The target was a bacterial PUA domain-containing protein.

Target sequence: LKTKGSMMIDTGAVAALHLGKSLLSVGVTGIEGDFHKGDAICILNTDKHEIARGLTNYAASDAKKIMGHKSSAFENILGYGGCAEMIHRDDLVLHAGKKS

Starting minibinder sequence: SERERASFEEAIASARAEGITVSVERVRDYLRRSIASRRVPPRIRRVHTRVLARLEREHGDRETVSLADVYALLFREALREGGIRFADLFGPQ

Structure prediction before any mutation:
């Protein structure tokens, strides 16, 4: 599965993902690439290591606007109401820590 | 140190502000895998062992627990151990 970009996330978000939670925009600290809703993207920790992949609920332009913000702010920022999660846990796969 | 403390406090505050809850069974499972893993450093294994015991005493009969409370348990035990940042506690097993 090819990815169309990446999201860098903070350490709290990394922990939450390991505990079975969805990726929330408040934990996103960086966005790279030009992607659309439903595209596969890489999820990077603060050291820029890929720890997961997932299907984004937001295109890159909207993701950049809402990163760092709570879902309660999305309608004010975007002009429309959308998914609370940046990537839903059902659409996210953590890597097992294998080398290669 | 001040940086170690700050990392935990930021995670706790964020989790509390968002009102995030997590399955007790998912936390239990994560801690058990960490404790059993040969790839986990001994200092981290000790912290996770103590946190699992405390989780069971305080929340073991519940279906869910606040994520902030989980992070607070980790912070308490990491302080006892010393030299541990929040990021050290989560990773592949």

All structures and outcomes described here were computed, and none was checked by experiment.

## Candidate 1: T21D

The T21D mutation was predicted to hurt binding severely. The binder's Thr21, in the first strand, had made a backbone hydrogen bond to target Lys21, whereas the mutant had no reliable docked position. Aspartate has the same backbone groups but favors strands less than threonine does, so it may have disturbed the geometry of that bond.

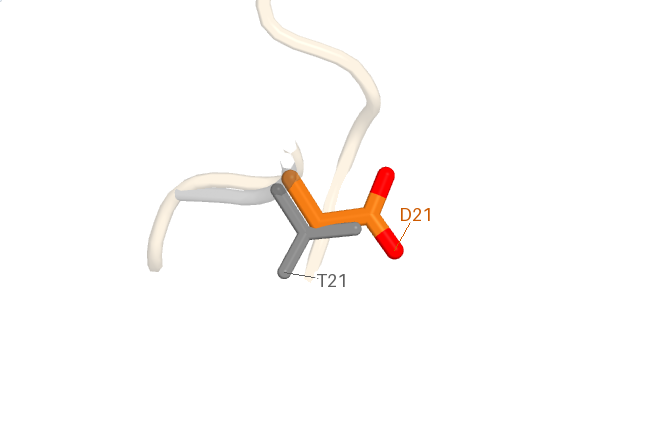
T21D, with no target residue near enough to draw; close-ups show old side chains in gray, new ones in orange and target residues in blue. Only one of the repeated predictions is pictured each time, with dashes for its possible hydrogen bonds; a bond that most other predictions lack is treated as absent in the text.

## Candidate 2: E18R and F86W

Modelling E18R with F86W suggested much poorer binding. In the binder's first helix, Glu18 had rested against target Val26 and Lys70, while the loop residue Phe86 covered target Thr11, Gly12 and Ala15. Arginine could have repelled the lysine, or tryptophan could have crowded that patch of small residues, but the uncertain complex could not distinguish these explanations.

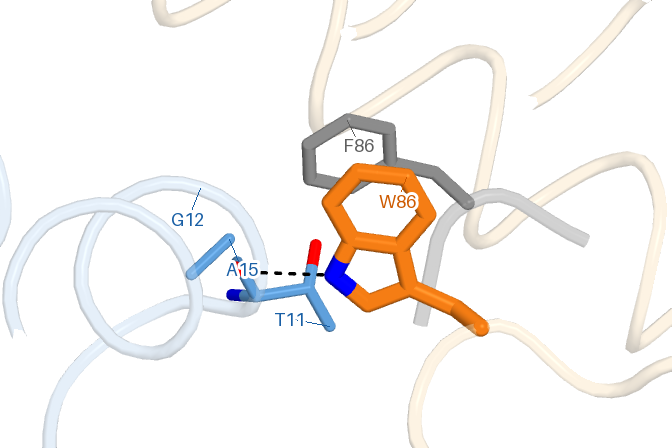
F86W beside target Thr11, Gly12 and Ala15.

## Candidate 3: R26H

Against the running best, still the starting design, the R26H variant lost heavily on predicted affinity. Arg26, in the binder's second helix, had only grazed target Leu19 and Gly20. Such slight contact did not explain why histidine left the model unable to place the binder confidently.

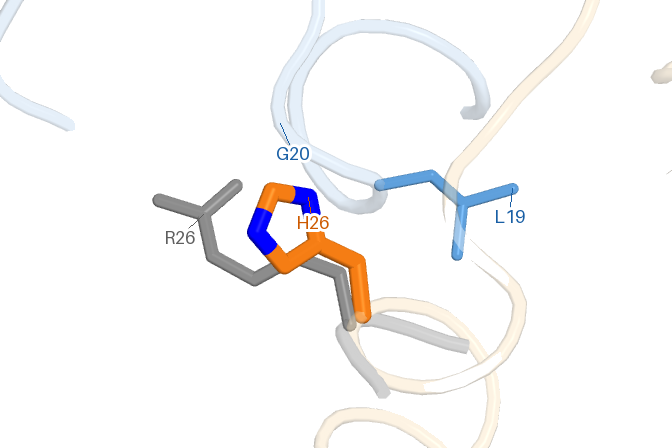
R26H beside target Leu19 and Gly20.

## Candidate 4: R26K and F86Y

With R26K and F86Y, computed binding went down sharply, and no dependable complex emerged. Lysine preserved the binder's positive charge near target Leu19. Tyrosine preserved the ring over target Thr11, Gly12 and Ala15 but added a hydroxyl, which is costly to bury without a partner. Either conservative change could have been responsible.

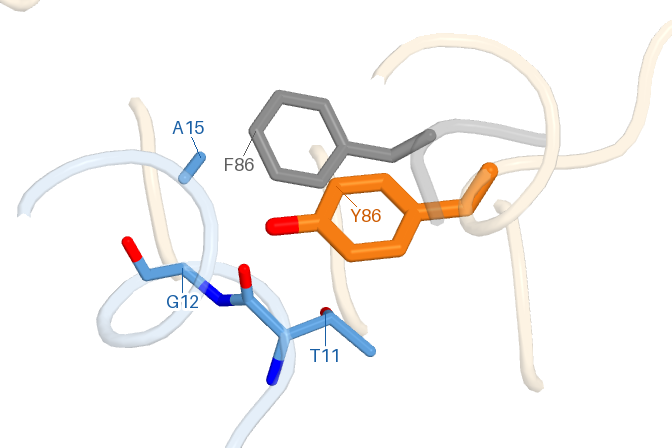
F86Y, overlaid on the earlier pose, with target Thr11, Gly12 and Ala15.

## Candidate 5: E18A and F90L

Introducing E18A and F90L brought a steep decline in predicted binding, with the docking left uncertain. The binder's loop residue Phe90 had lain across Ala15, His18 and Leu19 of a target helix. Leucine offered less flat surface there, while alanine shortened the side chain that had reached target Val26 and Lys70.

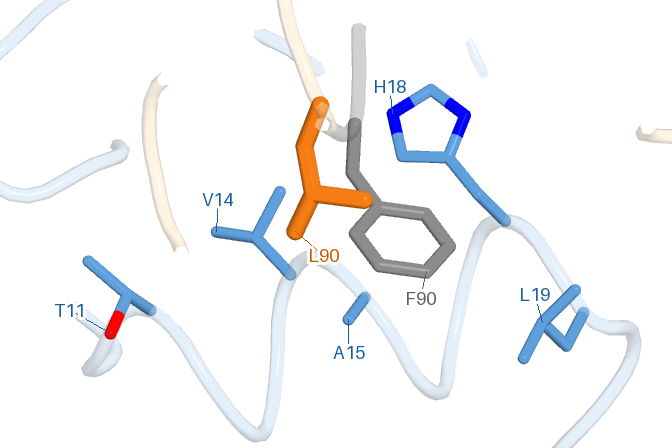
F90L, overlaid on the earlier pose, with target Ala15, His18 and Leu19.

## Candidate 6: V27I, L67I, V70S and F86M

Together, V27I, L67I, V70S and F86M strongly reduced modelled affinity and gave no credible placement. The binder's Val27, in the second helix, and Leu67 and Val70, in the fourth, had all brushed target Leu19. Altering them may have disturbed the binder's own packing, while flexible methionine replaced the rigid ring over target Thr11, Gly12 and Ala15.

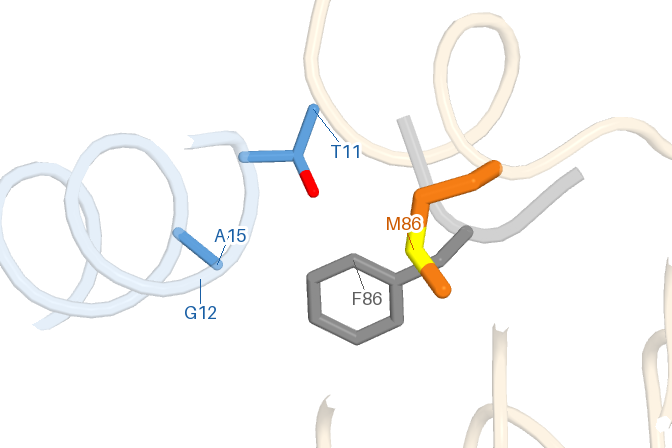
F86M, overlaid on the earlier pose, with target Thr11, Gly12 and Ala15.

## Candidate 7: E18H and R39V

The combination of E18H and R39V was predicted to help binding. The binder's new His18 kept glutamate's contacts with target Val26 and Lys70. In a binder loop, Val39 had no consistent partner, where arginine had skimmed target Gly97.

Elsewhere, binder Val27 and Arg26 settled against target Leu19 and Gly20 respectively, although Arg26 also approached the like-charged target Arg89. The closer packing may have accounted for the gain. Both mutations were carried forward.

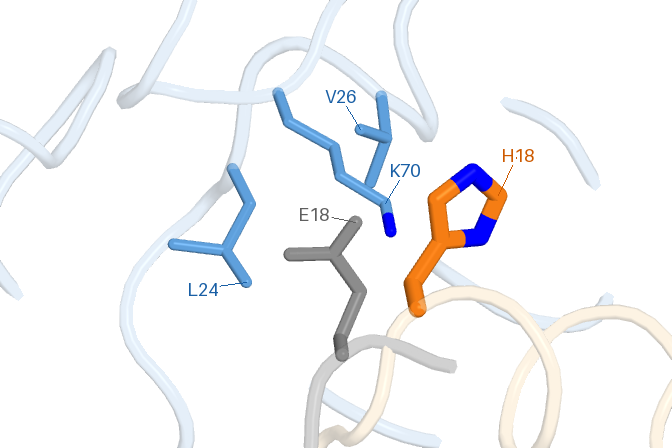
E18H beside target Leu24, Val26 and Lys70.

## Candidate 8: L67E, Y71E, F90Y and G91L

The calculation for L67E, Y71E, F90Y and G91L suggested far poorer binding, without a trustworthy pose. Tyr71, in the binder's fourth helix, had covered target Ala15 and hydrogen-bonded to the backbone of target Gly12 and Ala16. Glutamates at 67 and 71 probably suited this largely nonpolar surface poorly. The loop mutations also added a hydroxyl and bulk near target His18.

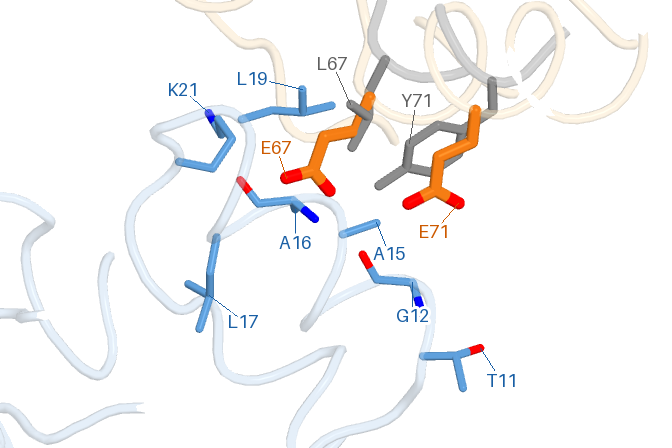
Y71E and L67E, overlaid on the earlier pose, with target Gly12, Ala15, Ala16 and Leu19.

## Candidate 9: H18Q and F75E

Against the running best, the variant with H18Q and F75E won on predicted affinity. Binder Gln18 retained contact with target Val26 but not Lys70, and position 75, in the fourth helix, had no persistent target contact before or after. Binder Val22 and Val27 stopped packing against target Leu19, and binder Tyr71 lost its hydrogen bond to target Ala16. These losses left the improvement unexplained. Both mutations were kept.

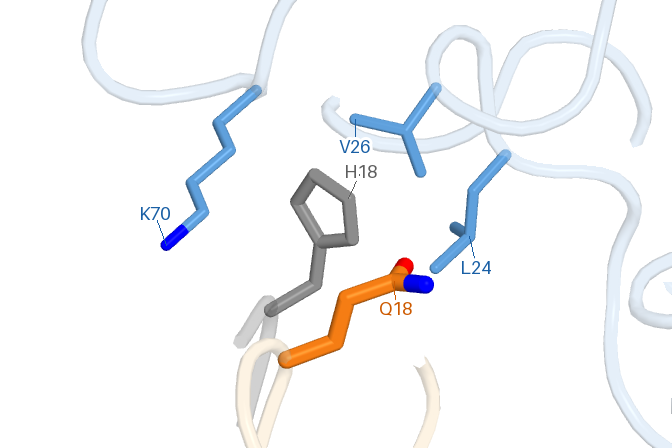
H18Q beside target Leu24, Val26 and Lys70.

## Candidate 10: V22A and F90K

For V22A with F90K, expected binding fell a long way, and the binder's position became doubtful. Alanine trimmed the strand residue that had leaned on target Lys21. Lysine replaced the ring over target Ala15, His18 and Leu19 with a flexible, charged chain, plausibly a poor match for that surface.

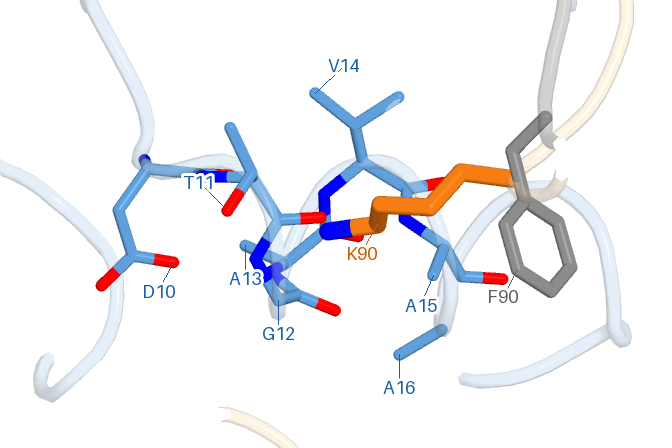
F90K, overlaid on the earlier pose, with target Thr11, Val14 and Ala15.

## Candidate 11: L67I and F90I

Introducing L67I and F90I produced a large decline in computed binding and no convincing complex. Binder Leu67 had made only glancing contact with target Ala16 and Leu19, whereas Phe90 had packed against the same helix. Both replacements were hydrophobic, suggesting that shape mattered at one or both sites.

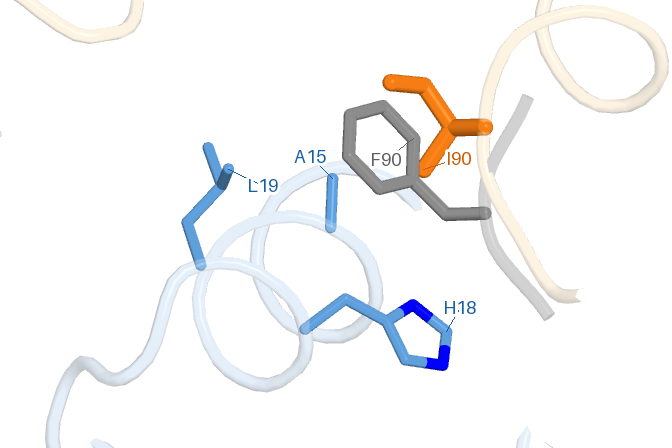
F90I beside target Ala15, His18 and Leu19.

## Candidate 12: V27F, V39L, F86W and Q93R

The set V27F, V39L, F86W and Q93R greatly reduced predicted affinity. Every mutation enlarged a binder side chain: Val27 near target Leu19, Val39 now against target Lys98, Phe86 over target Thr11 and Ala15, and the terminal Gln93 near target Gly97. Crowding was possible, though the docking was too uncertain to show it.

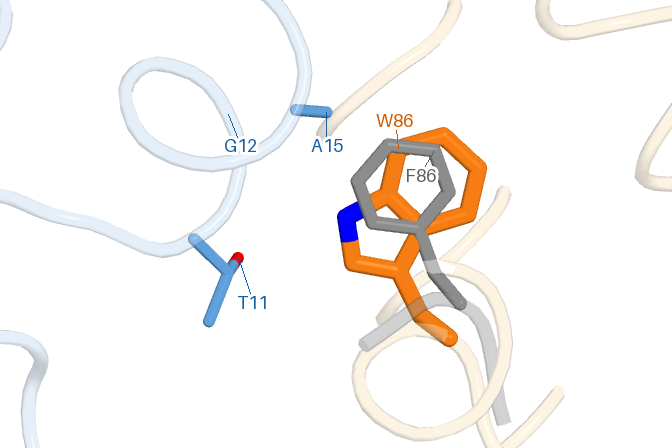
F86W, overlaid on the earlier pose, with target Thr11, Gly12 and Ala15.

## Candidate 13: R26K and Y30K

The R26K and Y30K pair was predicted to hurt binding badly, leaving no well-defined complex. Tyr30, one helical turn beyond the binder's lightly engaged Arg26, had packed against target His18 and Leu19. Losing that aromatic cover was a plausible cause, although R26K was never tested alone.

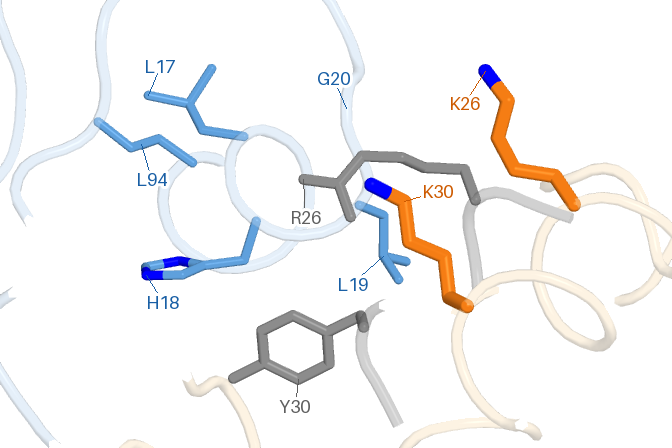
Y30K and R26K beside target His18, Leu19 and Gly20.

## Candidate 14: A17H and Y71E

Modelling A17H with Y71E pointed to much weaker binding and an unresolved pose. Histidine added bulk where the binder's first helix just reached target Lys70. Glutamate removed the ring from target Ala15 and, when charged, could not donate a hydrogen bond to the backbone of target Gly12 as tyrosine had.

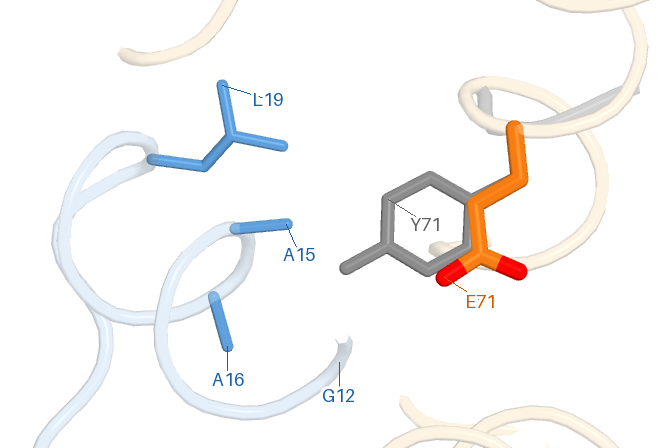
Y71E, overlaid on the earlier pose, with target Gly12, Ala15, Ala16 and Leu19.

## Candidate 15: I20Q, R26V, V39R and Y71F

The variant carrying I20Q, R26V, V39R and Y71F beat the running best on predicted affinity. The binder's loop position 20 traded contact with target Lys21 for Leu24. Binder Val26 packed against target Leu19, a nonpolar match where arginine had made only a passing contact. The restored Arg39 kept valine's contact with target Lys98 and added a hydrogen bond to its backbone.

Binder Phe71 stayed on target Ala15 but gave up the hydrogen bond to Gly12, so the hydroxyl appeared dispensable here. All four mutations were carried forward, with none individually shown to be responsible.

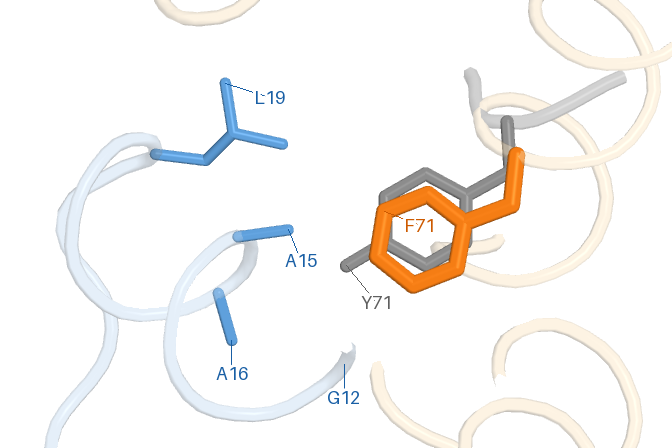
Y71F beside target Gly12, Ala15, Ala16 and Leu19.

## Candidate 16: Q20E, V26L, R39M and L67I

With Q20E, V26L, R39M and L67I, modelled binding dropped steeply, and no secure placement remained. Glutamate put a charge beside target Leu24, and methionine lacked the group with which arginine could bond to target Lys98's backbone. The other mutations reshaped binder side chains around target Leu19. Any of these could have contributed.

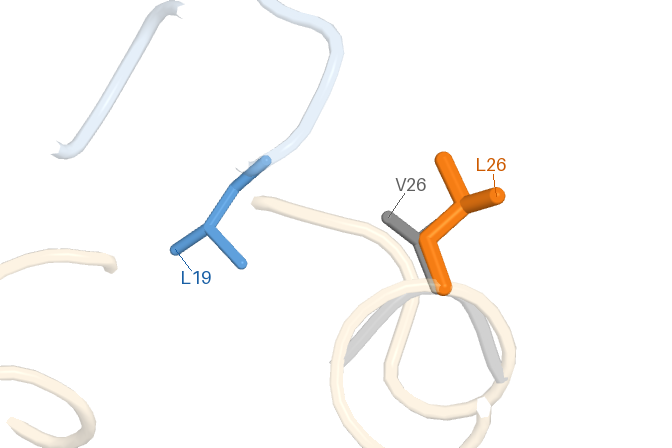
V26L, overlaid on the earlier pose, with target Leu19.

## Candidate 17: F71Y and F90E

Introducing F71Y and F90E led to a major decline in predicted binding, with no reliable pose. Tyrosine at binder position 71 had been accommodated against target Ala15 in earlier designs. Suspicion therefore fell mainly on glutamate, which replaced the ring over target Ala15, His18 and Leu19 with a charge.

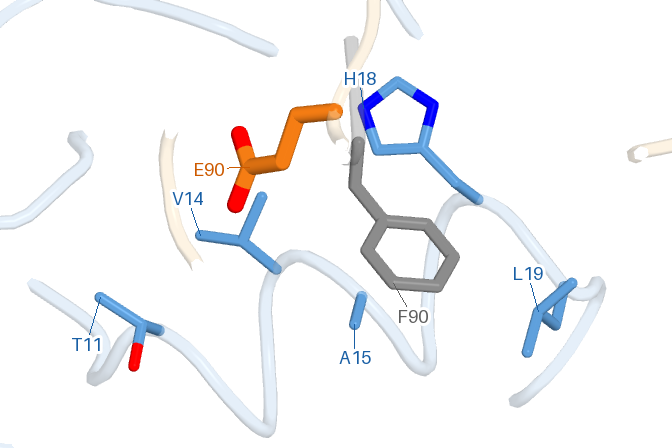
F90E, overlaid on the earlier pose, with target Ala15, His18 and Leu19.

## Candidate 18: A11H, A17V, V26I and F90A

In the modelled complex, A11H, A17V, V26I and F90A together reduced affinity sharply and left the docking in doubt. The first two enlarged binder helix residues: Ala11 had grazed target Gly12, and Ala17 had made a backbone hydrogen bond to target Lys70. Isoleucine added bulk against target Leu19, while alanine at 90 removed the ring, probably uncovering part of the target helix.

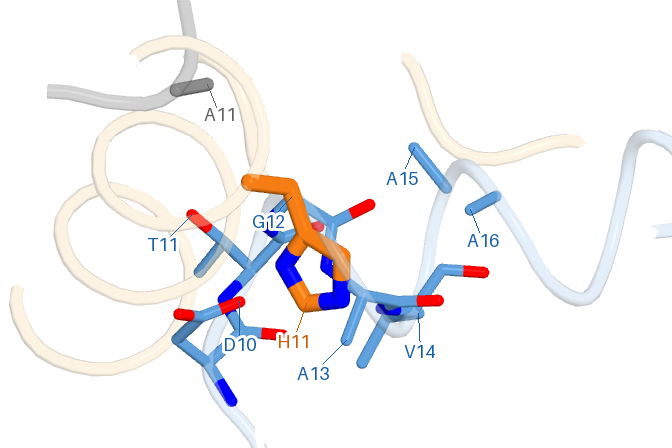
A11H, overlaid on the earlier pose, with target Asp10, Thr11 and Gly12.

## Candidate 19: Q20F

The Q20F mutation was predicted to help binding. Whereas binder Gln20 had packed only against target Leu24, phenylalanine also reached Ala16 and Lys21. Its ring probably filled the space between these nonpolar side chains and the lysine's hydrocarbon stem.

Binder Ser14 gained a hydrogen bond to target Asp10, and binder Phe71 gained contact with target Gly12. Binder Gln18 left target Val26 and bonded to the Gly12 backbone. The mutation was kept.

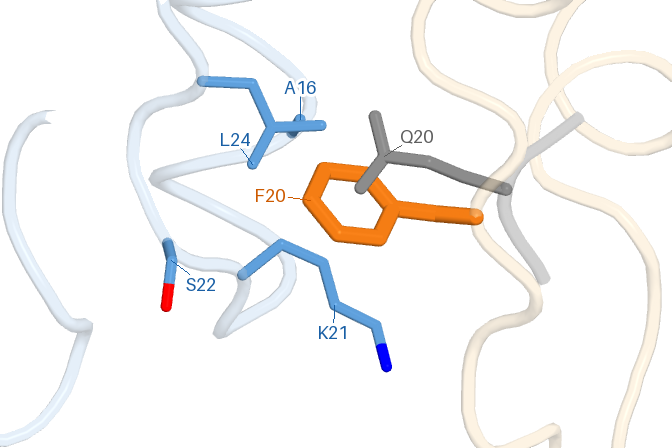
Q20F beside target Ala16, Lys21, Ser22 and Leu24.

## The resulting design

Candidate 19 was the best overall, with a confidently modelled interface and far better predicted binding than the start. Its net mutations were E18Q, I20F, R26V, Y71F and F75E.

Final sequence: SERERASFEEAIASARAQGFTVSVEVVRDYLRRSIASRRVPPRIRRVHTRVLARLEREHGDRETVSLADVFALLEREALREGGIRFADLFGPQ

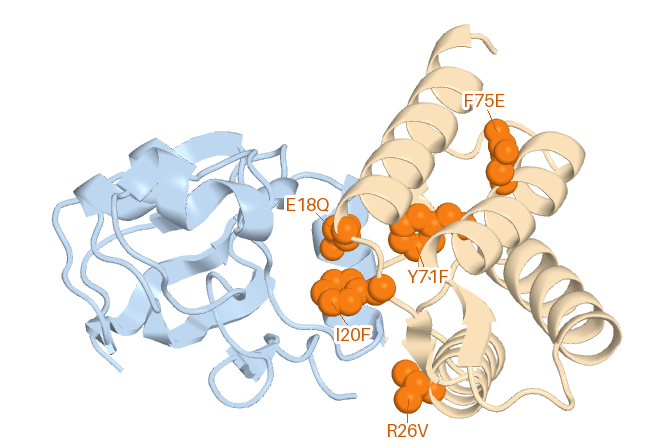
The final complex, with the target in pale blue, the binder in pale orange and side chains differing from the start as orange spheres.

## What the predictions favored

The predictions favored aromatic cover over the target helix from Thr11 to Leu19, supplied by binder Tyr30, Phe71, Phe86 and Phe90. Binder Phe20, the only improvement isolated by a single mutation, extended that cover to target Lys21 and Leu24. Compact valines at binder positions 26 and 22 met target Leu19 and Lys21, and binder Pro92 rested on target Ala96 and Gly97. Hydrogen bonds came from the binder's small polar Ser14, neutral Gln18 and Thr21 backbone.

The clearest changes to avoid were T21D and R26H, each strongly unfavorable alone. Every candidate that replaced Phe86 or Phe90, or put a charge at position 30 or 71, also fared much worse. Those mutations always came with others, but the pattern favored keeping the rings and keeping new charges off the surface they covered.